The surface this nanobody covers is a short stretch of its target, where a loop bearing a proline and a threonine runs into a helix that displays arginine, leucine and histidine. The target is a DUF7662 domain-containing protein from Geodermatophilaceae, and the sequence here may be just one domain of it.

Target: MSKYDPLEQWLRDPRRGDEATLGFADVEELLGASLPASAGRHRAWWANDPTHVHARAWLHAGWVVDAVDQRSLRVRFRRAA

Starting nanobody: QVQLQESGGGLVQAGGSLRLSCAASGRTFSIDVMGWFRQAPGKEREFVAAIFLDVGVPNYADSVKGRFTISRDNAKNTVYLQMNSLKPEDTAVYYCAAVDSDSDTDDNTYWGQGTQVTVSS

Predicted starting complex, target first:
Amino acid sequence: MSKYDPLEQWLRDPRRGDEATLGFADVEELLGASLPASAGRHRAWWANDPTHVHARAWLHAGWVVDAVDQRSLRVRFRRAA
Amino acid sequence: QVQLQESGGGLVQAGGSLRLSCAASGRTFSIDVMGWFRQAPGKEREFVAAIFLDVGVPNYADSVKGRFTISRDNAKNTVYLQMNSLKPEDTAVYYCAAVDSDSDTDDNTYWGQGTQVTVSS
């Protein structure tokens, strides 16, 4: 069980369209926990790299991160084609 | 304890194809993800492709999408990387990676020894 499981379950909802843009605060609300400082400081934290536990959550759900804006604190997920 | 055995690297002309294989052995029950990274001289290791073994969902770096295909044979604990339309910039050492599902962190990744892929023009 990963702290990121709630994000995976949210993305797995079949009624969700092909794109989802969330603020970091929205992600934190889903998780019930704060994101690590690296999410705000390092674009690489959001890489679609399955060796990262957090990336496995969205990748396993069939989604990718396709944009992140660390100034506005927003992330965009897209269904992997 | 997981051991990864890569094969299939070599020298190929631009536009050609290669097929890499990686077989996992040892305590493989908890391996969720297998895939490939590559490292060219003077560059950082970069993600190429991976597949979730339970659902068969593949993920690809943008630079290889449409040219490379990852697949799995769970009965053999093996993944394959079919590399088509190869370019000189694909030249690198390719490393197999396997990720342990029992970890809630980033640190339970096993790595192969690497296999050289060289694409000549």
């Amino acid at each position: 069980m990963s702290k990121y499981d709630p994000l995976e379950q949210w993305l797995r909802d079949p009624r969700r369209g092909d794109e989802a843009t969330l603020g970091f605060a929205d992600v934190e609300e889903l998780l019930g926990a704060s994101l690590p400082a690296s999410a705000g400081r390092h674009r690489a934290w959001w890489a679609n790299d399955p060796t990262h536990v957090h990336a496995r959550a969205w990748l396993h759900a069939g989604w990718v991160v396709d944009a992140v804006d660390q100034r506005s604190l927003r992330v965009r997920f897209r269904r992997a084609a | 304890q997981v051991q990864l055995q890569e094969s299939g690297g070599g020298l190929v002309q631009a536009g050609g194809s290669l097929r890499l294989s990686c077989a996992a052995s040892g305590r493989t029950f908890s391996i969720d993800v297998m895939g490939w990274f590559r490292q060219a001289p003077g560059k950082e290791r970069e993600f190429v492709a991976a597949i979730f073994l339970d659902v068969g969902v593949p993920n690809y770096a943008d630079s290889v999408k449409g040219r490379f295909t990852i697949s799995r044979d769970n009965a053999k604990n093996t993944v394959y990387l079919q590399m088509n339309s190869l370019k000189p910039e694909d030249t690198a050492v390719y490393y197999c990676a396997a990720v342990d599902s029992d970890s809630d962190t980033d640190d339970n990744t096993y790595w192969g020894q690497g296999t050289q892929v060289t694409v000549s023009s």

Every structure and binding outcome here is a prediction from a modelled complex, not a measurement. Residues are numbered sequentially along each chain, with no antibody numbering scheme.

At the start, the binder's Val33, Phe37, Phe47 and Ala50 gather around the target loop at Asp49, Pro50 and Thr51. The binder's CDR2 loop lies against the helix at Arg56, Leu59 and His60, while CDR3 reaches the region where loop and helix meet. Each trial alters the best design so far, called the parent, and is compared with it.

## Trial 1: Asp106Lys

The Asp106Lys variant is predicted to bind less tightly than the parent. In CDR3, Asp106 rests against the target's His52 and hydrogen-bonds to the backbone of its Val53. A carboxylate can accept a hydrogen bond from a backbone NH and a lysine side chain cannot, which may explain the loss. The model cannot place the variant reliably, so its contacts are unknown.

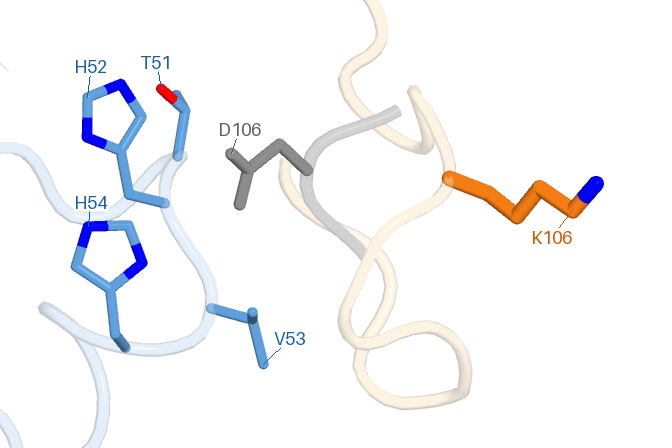
Asp106Lys overlaid on the parent's pose near target residues Thr51 to His54, with the old side chain in gray, the new one in orange and the target's residues in blue. Only one of the repeated predictions is pictured each time, with dashes for its possible hydrogen bonds; a bond that most other predictions lack is treated as absent in the text.

## Trial 2: Asn59Met

With Asn59Met in place, the target is expected to be engaged worse than by the parent. The binder's Asn59, in CDR2, sits against the target's Leu59. Methionine might seem a natural partner for leucine, but no dependable complex emerges. Its longer, flexible chain may fit poorly, or the spot may prefer a polar group.

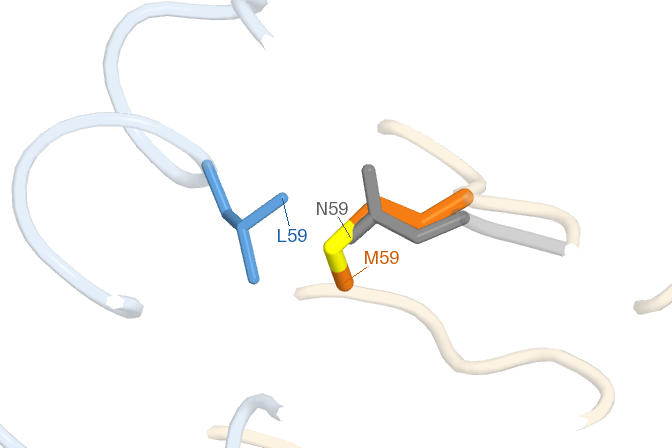
Asn59Met on the binder, with the target's Leu59.

## Trial 3: Phe52Ser + Val57His

Phe52Ser + Val57His makes the binder's predicted grip weaker. Its Phe52 lies across Arg56, Leu59 and His60 of the target helix, whereas its Val57 only grazes the target's Leu59 and Gly62. Serine gives up the broad face of the ring, making it the likelier cause. However, the variant's placement is uncertain and the two changes are not separated.

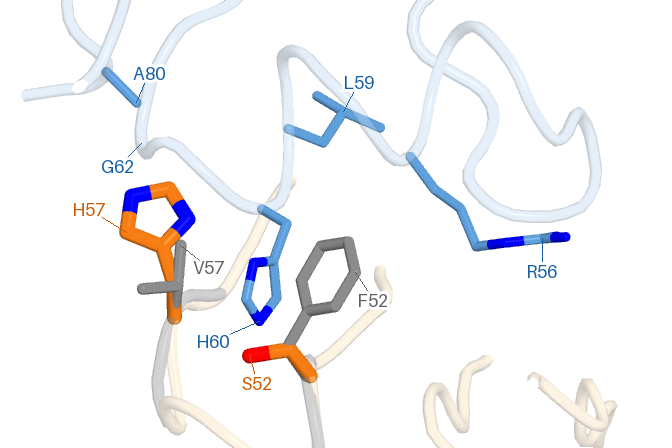
Phe52Ser + Val57His overlaid on the parent's pose, with target residues Arg56, Leu59, His60 and Gly62.

## Trial 4: Phe52Val + Asp104Ile

The Phe52Val + Asp104Ile variant forms a looser predicted complex than the parent. Valine keeps binder position 52 hydrophobic but has much less reach toward the helix. Asp104, in CDR3, only brushes the target's N-terminus and Val53. With no trustworthy model of the new interface, this trial alone cannot assign the loss to either change.

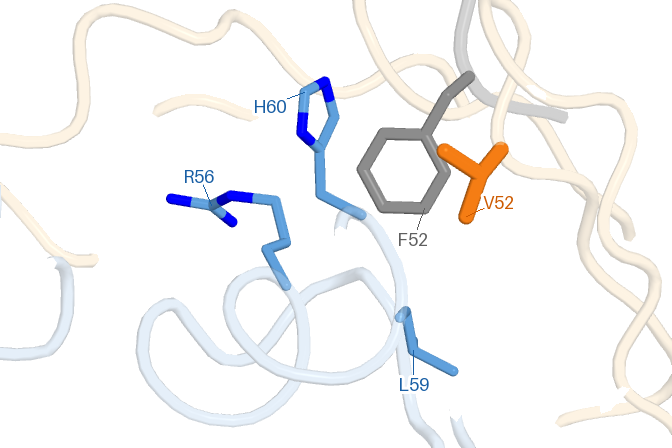
Phe52Val beside the target's Arg56, Leu59 and His60.

## Trial 5: Val33Leu

With Val33Leu, modelled binding is worse than the parent's. Val33, in CDR1, nestles against the target's Pro50, as do the binder's Phe47 and Ala50. Leucine is only one carbon larger, yet the variant has no well-defined position on the target. The space around the proline may be too snug for a longer side chain.

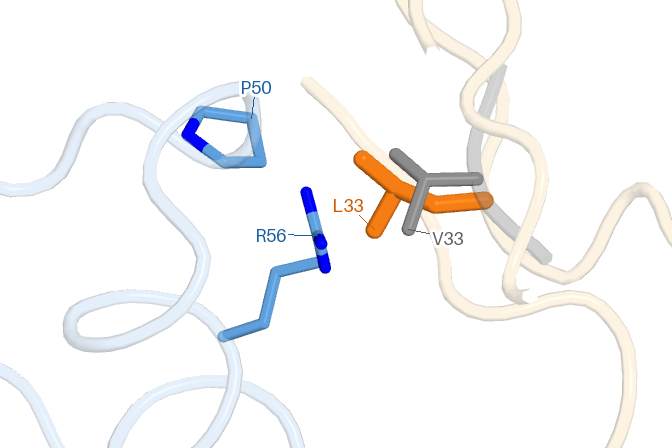
Val33Leu with the target's Pro50 and Arg56.

## Trial 6: Val33Tyr

Val33Tyr lowers the binder's predicted affinity. Aromatic rings often stack well on proline, so tyrosine is a chemically plausible replacement for the valine touching the target's Pro50. Here it yields no reliable complex. Together with the leucine result, this suggests that there is little spare room.

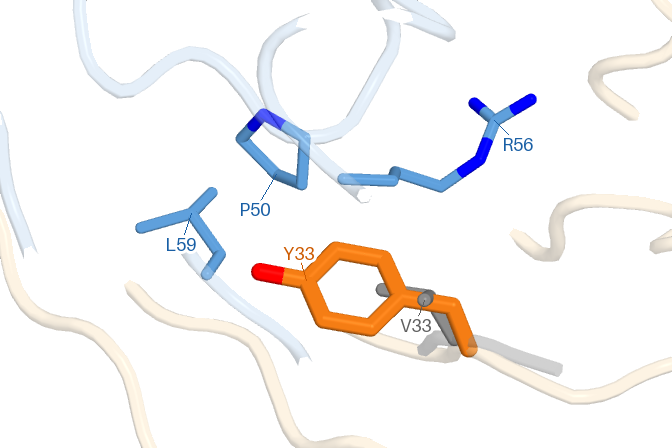
Val33Tyr among the target's Pro50, Arg56 and Leu59.

## Trial 7: Phe52Trp

The Phe52Trp variant is computed to bind less tightly than the parent. Tryptophan keeps an aromatic face available for the target's Arg56, Leu59 and His60, but the model no longer settles on a binding arrangement. The larger double ring may not fit where phenylalanine does, so being aromatic appears not to be enough.

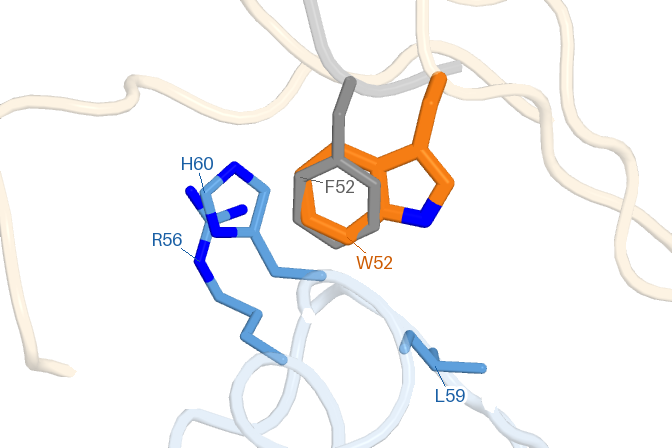
Phe52Trp next to the target's Arg56, Leu59 and His60.

## Trial 8: Thr105Trp

With Thr105Trp in place, predicted engagement of the target falls. Thr105, in CDR3, makes only glancing contact with the target's Val53 and Arg56. A large ring could in principle fill out that contact, but the variant cannot be positioned with confidence. It may crowd the interface or disturb the neighbouring Asp106 of the binder.

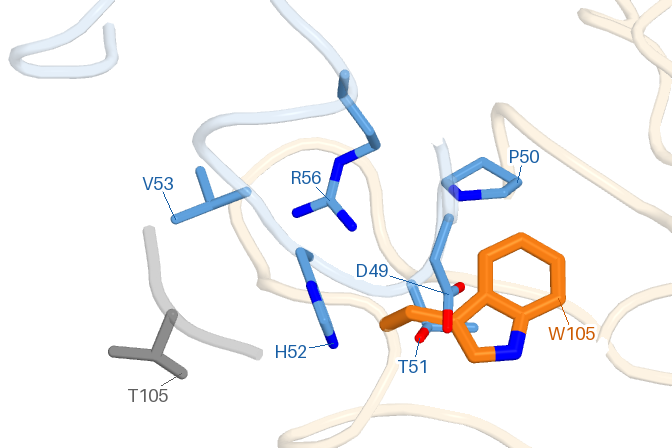
Thr105Trp overlaid on the parent's pose, with target residues Asp49 to Val53 and Arg56.

## Trial 9: Thr109Glu

Thr109Glu makes the binder a poorer predicted partner for the target. Thr109, late in CDR3, lightly touches the target's Thr51, and the model offers no dependable contacts for the glutamate. One possibility is that added negative charge is unwelcome near a target loop that already carries Asp49.

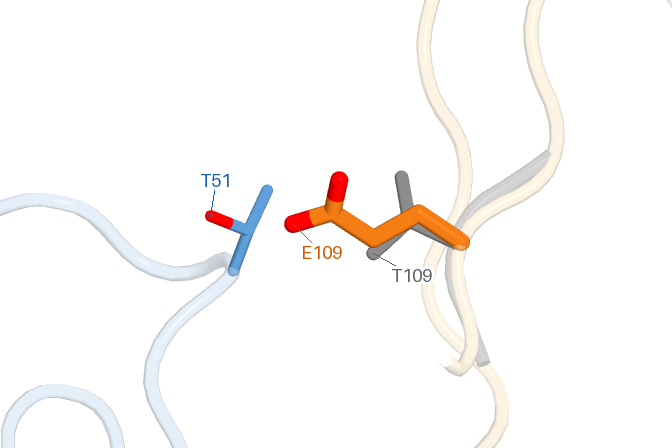
Thr109Glu overlaid on the parent's pose beside the target's Thr51.

## Trial 10: Asn59His

The Asn59His variant is predicted to bind more tightly than the parent. Like asparagine, histidine sits against the target's Leu59, and it adds a hydrogen bond to that residue's backbone. A flat ring with polar nitrogens can do both jobs, while methionine offers little for hydrogen bonding. That combination plausibly explains the gain, and this variant becomes the parent.

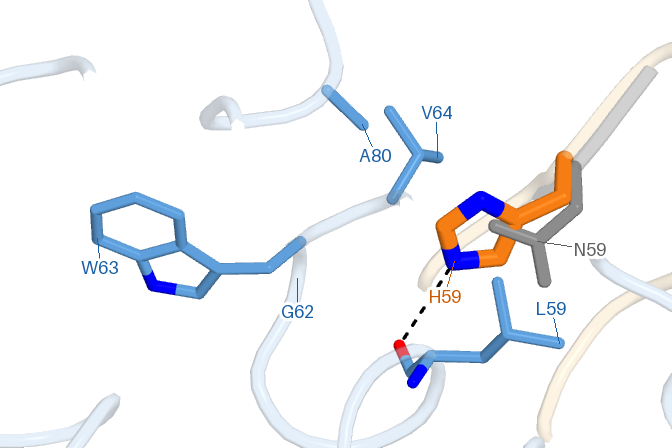
Asn59His on the binder, with the target's Leu59, Gly62, Trp63 and Val64.

## Trial 11: Phe52Leu

With Phe52Leu, the target is expected to be held far less well than by the parent. Leucine is hydrophobic and fairly large, but it lacks the flat face that phenylalanine presents to the target's Arg56, Leu59 and His60. The modelled complex becomes unreliable, suggesting that shape matters here as well as greasiness.

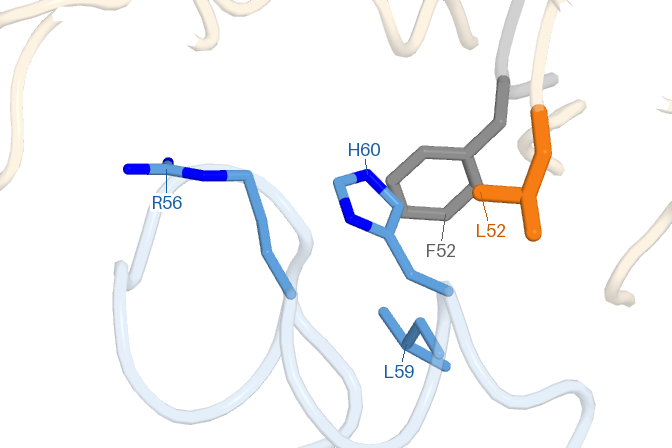
Phe52Leu with the target's Arg56, Leu59 and His60.

## Trial 12: Val55Thr + His59Asn

Val55Thr + His59Asn makes predicted binding much worse. In CDR2, Val55 leans on the target's His60, which threonine scarcely reaches. The restored asparagine still touches the target's Leu59 but loses the backbone hydrogen bond. Since this undoes the gain of trial 10, it probably accounts for part of the drop, though threonine may also contribute.

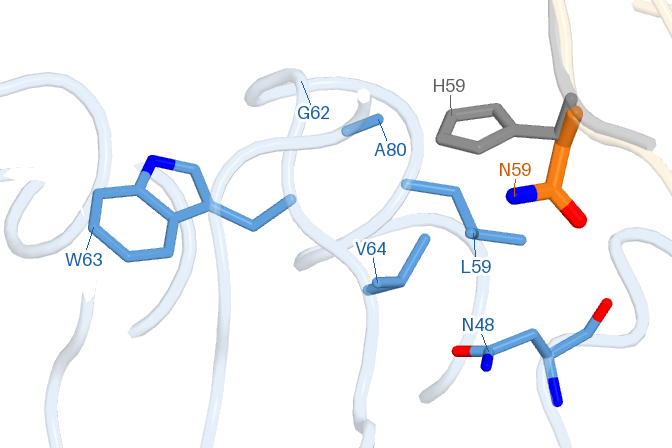
His59Asn on the binder, with the target's Asn48, Leu59, Gly62, Trp63 and Val64.

## Trial 13: Phe52Val

The Phe52Val variant forms a far weaker predicted complex than the parent. This time valine comes without the second change of trial 4, and again no convincing arrangement is found. Replacing the ring is therefore enough to do the damage, presumably because a short, branched side chain cannot span the target helix from Arg56 to His60.

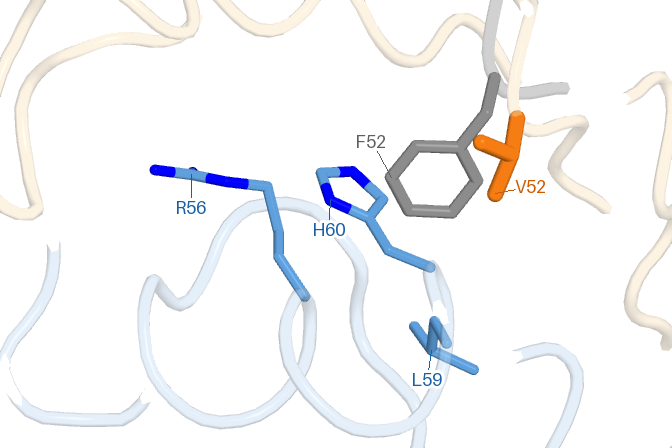
Phe52Val near the target's Arg56, Leu59 and His60.

## Trial 14: Val55Gln + Ser101Gly

With Val55Gln + Ser101Gly in place, the target is predicted to be engaged about as well as by the parent. Glutamine trades the valine's contact with the target's His60 for a faint one with its Arg12. Binder position 101, in CDR3, has no lasting contact as either serine or glycine. Neither change is carried forward.

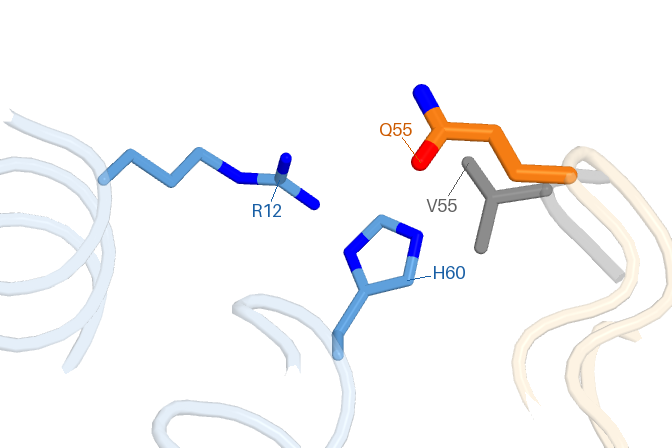
Val55Gln with the target's Arg12 and His60.

## Trial 15: Asp32Ile + Asp104Asn

Asp32Ile + Asp104Asn improves the binder's predicted affinity. In the current parent, neither aspartate touches the target consistently. The new Ile32, in CDR1, just brushes the target's Arg56, while Asn104 still has no steady partner.

So small a difference in contacts does not explain the gain. Removing two negative charges or altering the shape of the loops might matter, but neither change is tested alone. Both pass into the new parent.

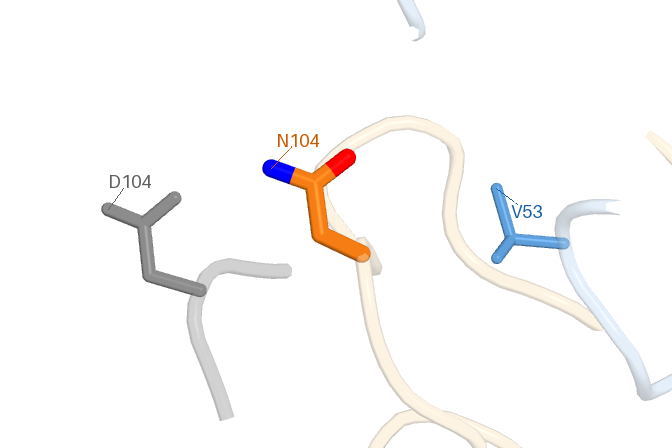
Asp104Asn near the target's Val53, with the previous binder overlaid on the variant's pose.

## Trial 16: Pro58Thr

The Pro58Thr variant is computed to bind more tightly than the parent. Neither residue at this CDR2 position keeps contact with the target, so any explanation is indirect. Proline restricts the backbone, and replacing it might let the binder's adjacent His59 sit more comfortably. The change is kept in the parent.

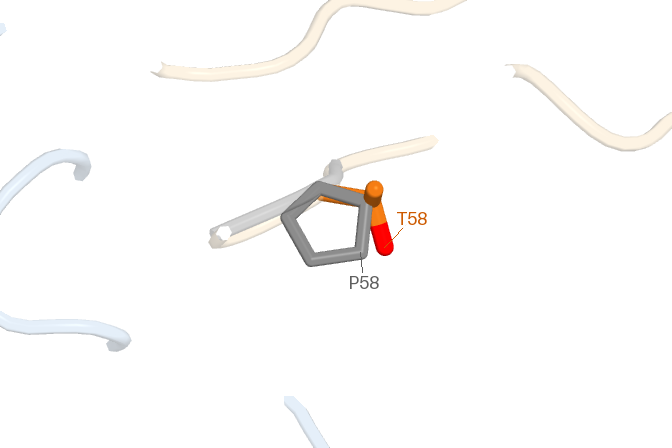
Pro58Thr on the binder, with no target residue close enough to be drawn.

## Trial 17: Phe52Thr + His59Val

With Phe52Thr + His59Val, modelled binding is far worse than the parent's. The pair removes both the ring that covers the target helix and the histidine that hydrogen-bonds to the backbone of the target's Leu59. The resulting complex is too uncertain to read. Earlier trials suggest that either loss could hurt, but their shares cannot be separated.

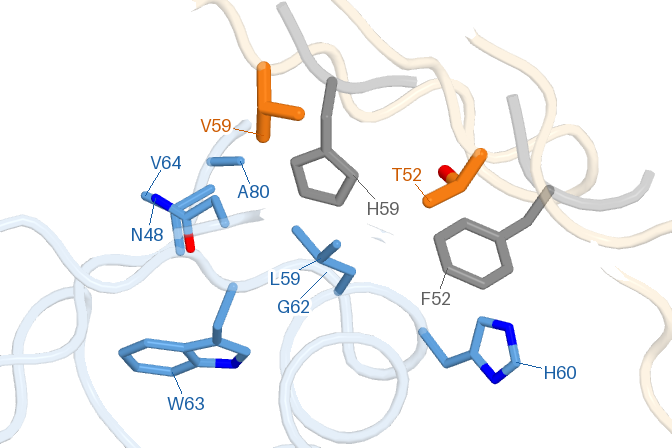
Phe52Thr + His59Val with target residues including Leu59, His60, Gly62 and Val64.

## Trial 18: Val55Gln

Val55Gln leaves the binder's predicted affinity about the same. As in trial 14, glutamine gives up the contact with the target's His60 and skims its Arg12. Seen in isolation, this suggests that the valine's contact is dispensable, or that the new one makes up for it. The parent keeps Val55.

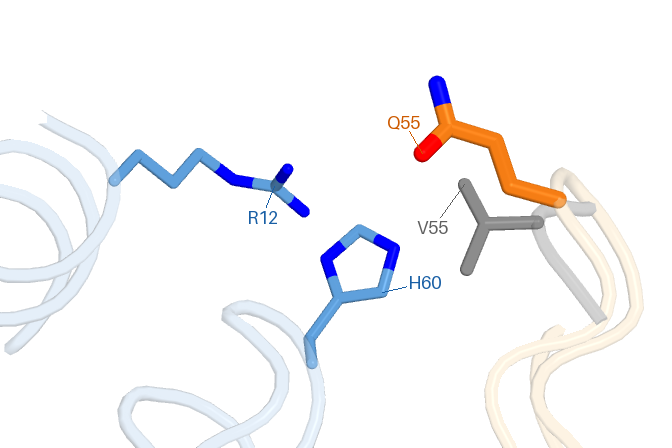
Val55Gln beside the target's Arg12 and His60.

## Trial 19: Asp54Tyr

The Asp54Tyr variant is predicted to bind far less tightly than the parent. Asp54, in CDR2, both presses against the target's His60 and hydrogen-bonds to it. Tyrosine removes the negative charge and carries its own polar group much farther out. No reliable placement survives, probably because the short polar link is lost or the ring does not fit.

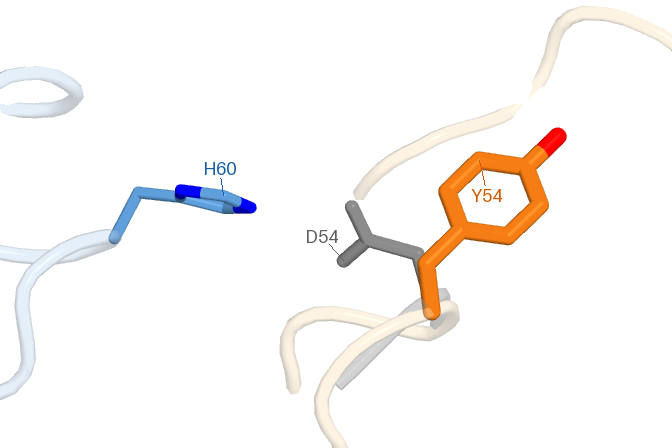
Asp54Tyr overlaid on the parent's pose at the target's His60.

## The resulting design

The best design overall comes from trial 16 and carries Asp32Ile + Pro58Thr + Asn59His + Asp104Asn. It is predicted to bind far better than the starting nanobody, although its modelled interface is only moderately confident. The main starting contacts remain, joined by the hydrogen bond from His59, and the binder's Thr109 and Trp111 now rest against the target's Thr51.

Final nanobody: QVQLQESGGGLVQAGGSLRLSCAASGRTFSIIVMGWFRQAPGKEREFVAAIFLDVGVTHYADSVKGRFTISRDNAKNTVYLQMNSLKPEDTAVYYCAAVDSDSNTDDNTYWGQGTQVTVSS

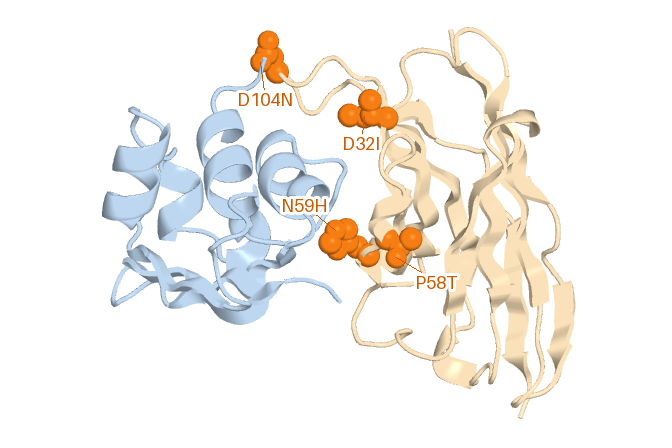
The final complex, with the target in pale blue, the binder in pale orange and the side chains that differ from the start as orange spheres.

## What this target wants from a binder

Along the target helix, the predictions favor phenylalanine at binder position 52, lying across Arg56, Leu59 and His60. Leucine, valine and tryptophan each do worse on their own. Around that ring, they favor polar groups with the right reach: the binder's Asp54 for the target's His60, and its His59 for the backbone of the target's Leu59. Binder position 55 is more forgiving and accepts glutamine.

At the target loop, the predictions favor a compact valine at binder position 33 against Pro50. The binder's Phe37, Phe47, Ala50 and Val99 complete the packing around the loop, though they are never varied. In CDR3, aspartate is preferred to lysine at position 106, where it meets the target's His52 and the backbone of Val53.

Threonine at binder position 58 and the pairing of Ile32 with Asn104 are also favored, for reasons the contacts leave open. The changes to avoid, on these predictions, are extra bulk at binder positions 33, 52, 54 and 105, glutamate at 109, and any swap that gives up the phenylalanine ring or the hydrogen bonds that flank it.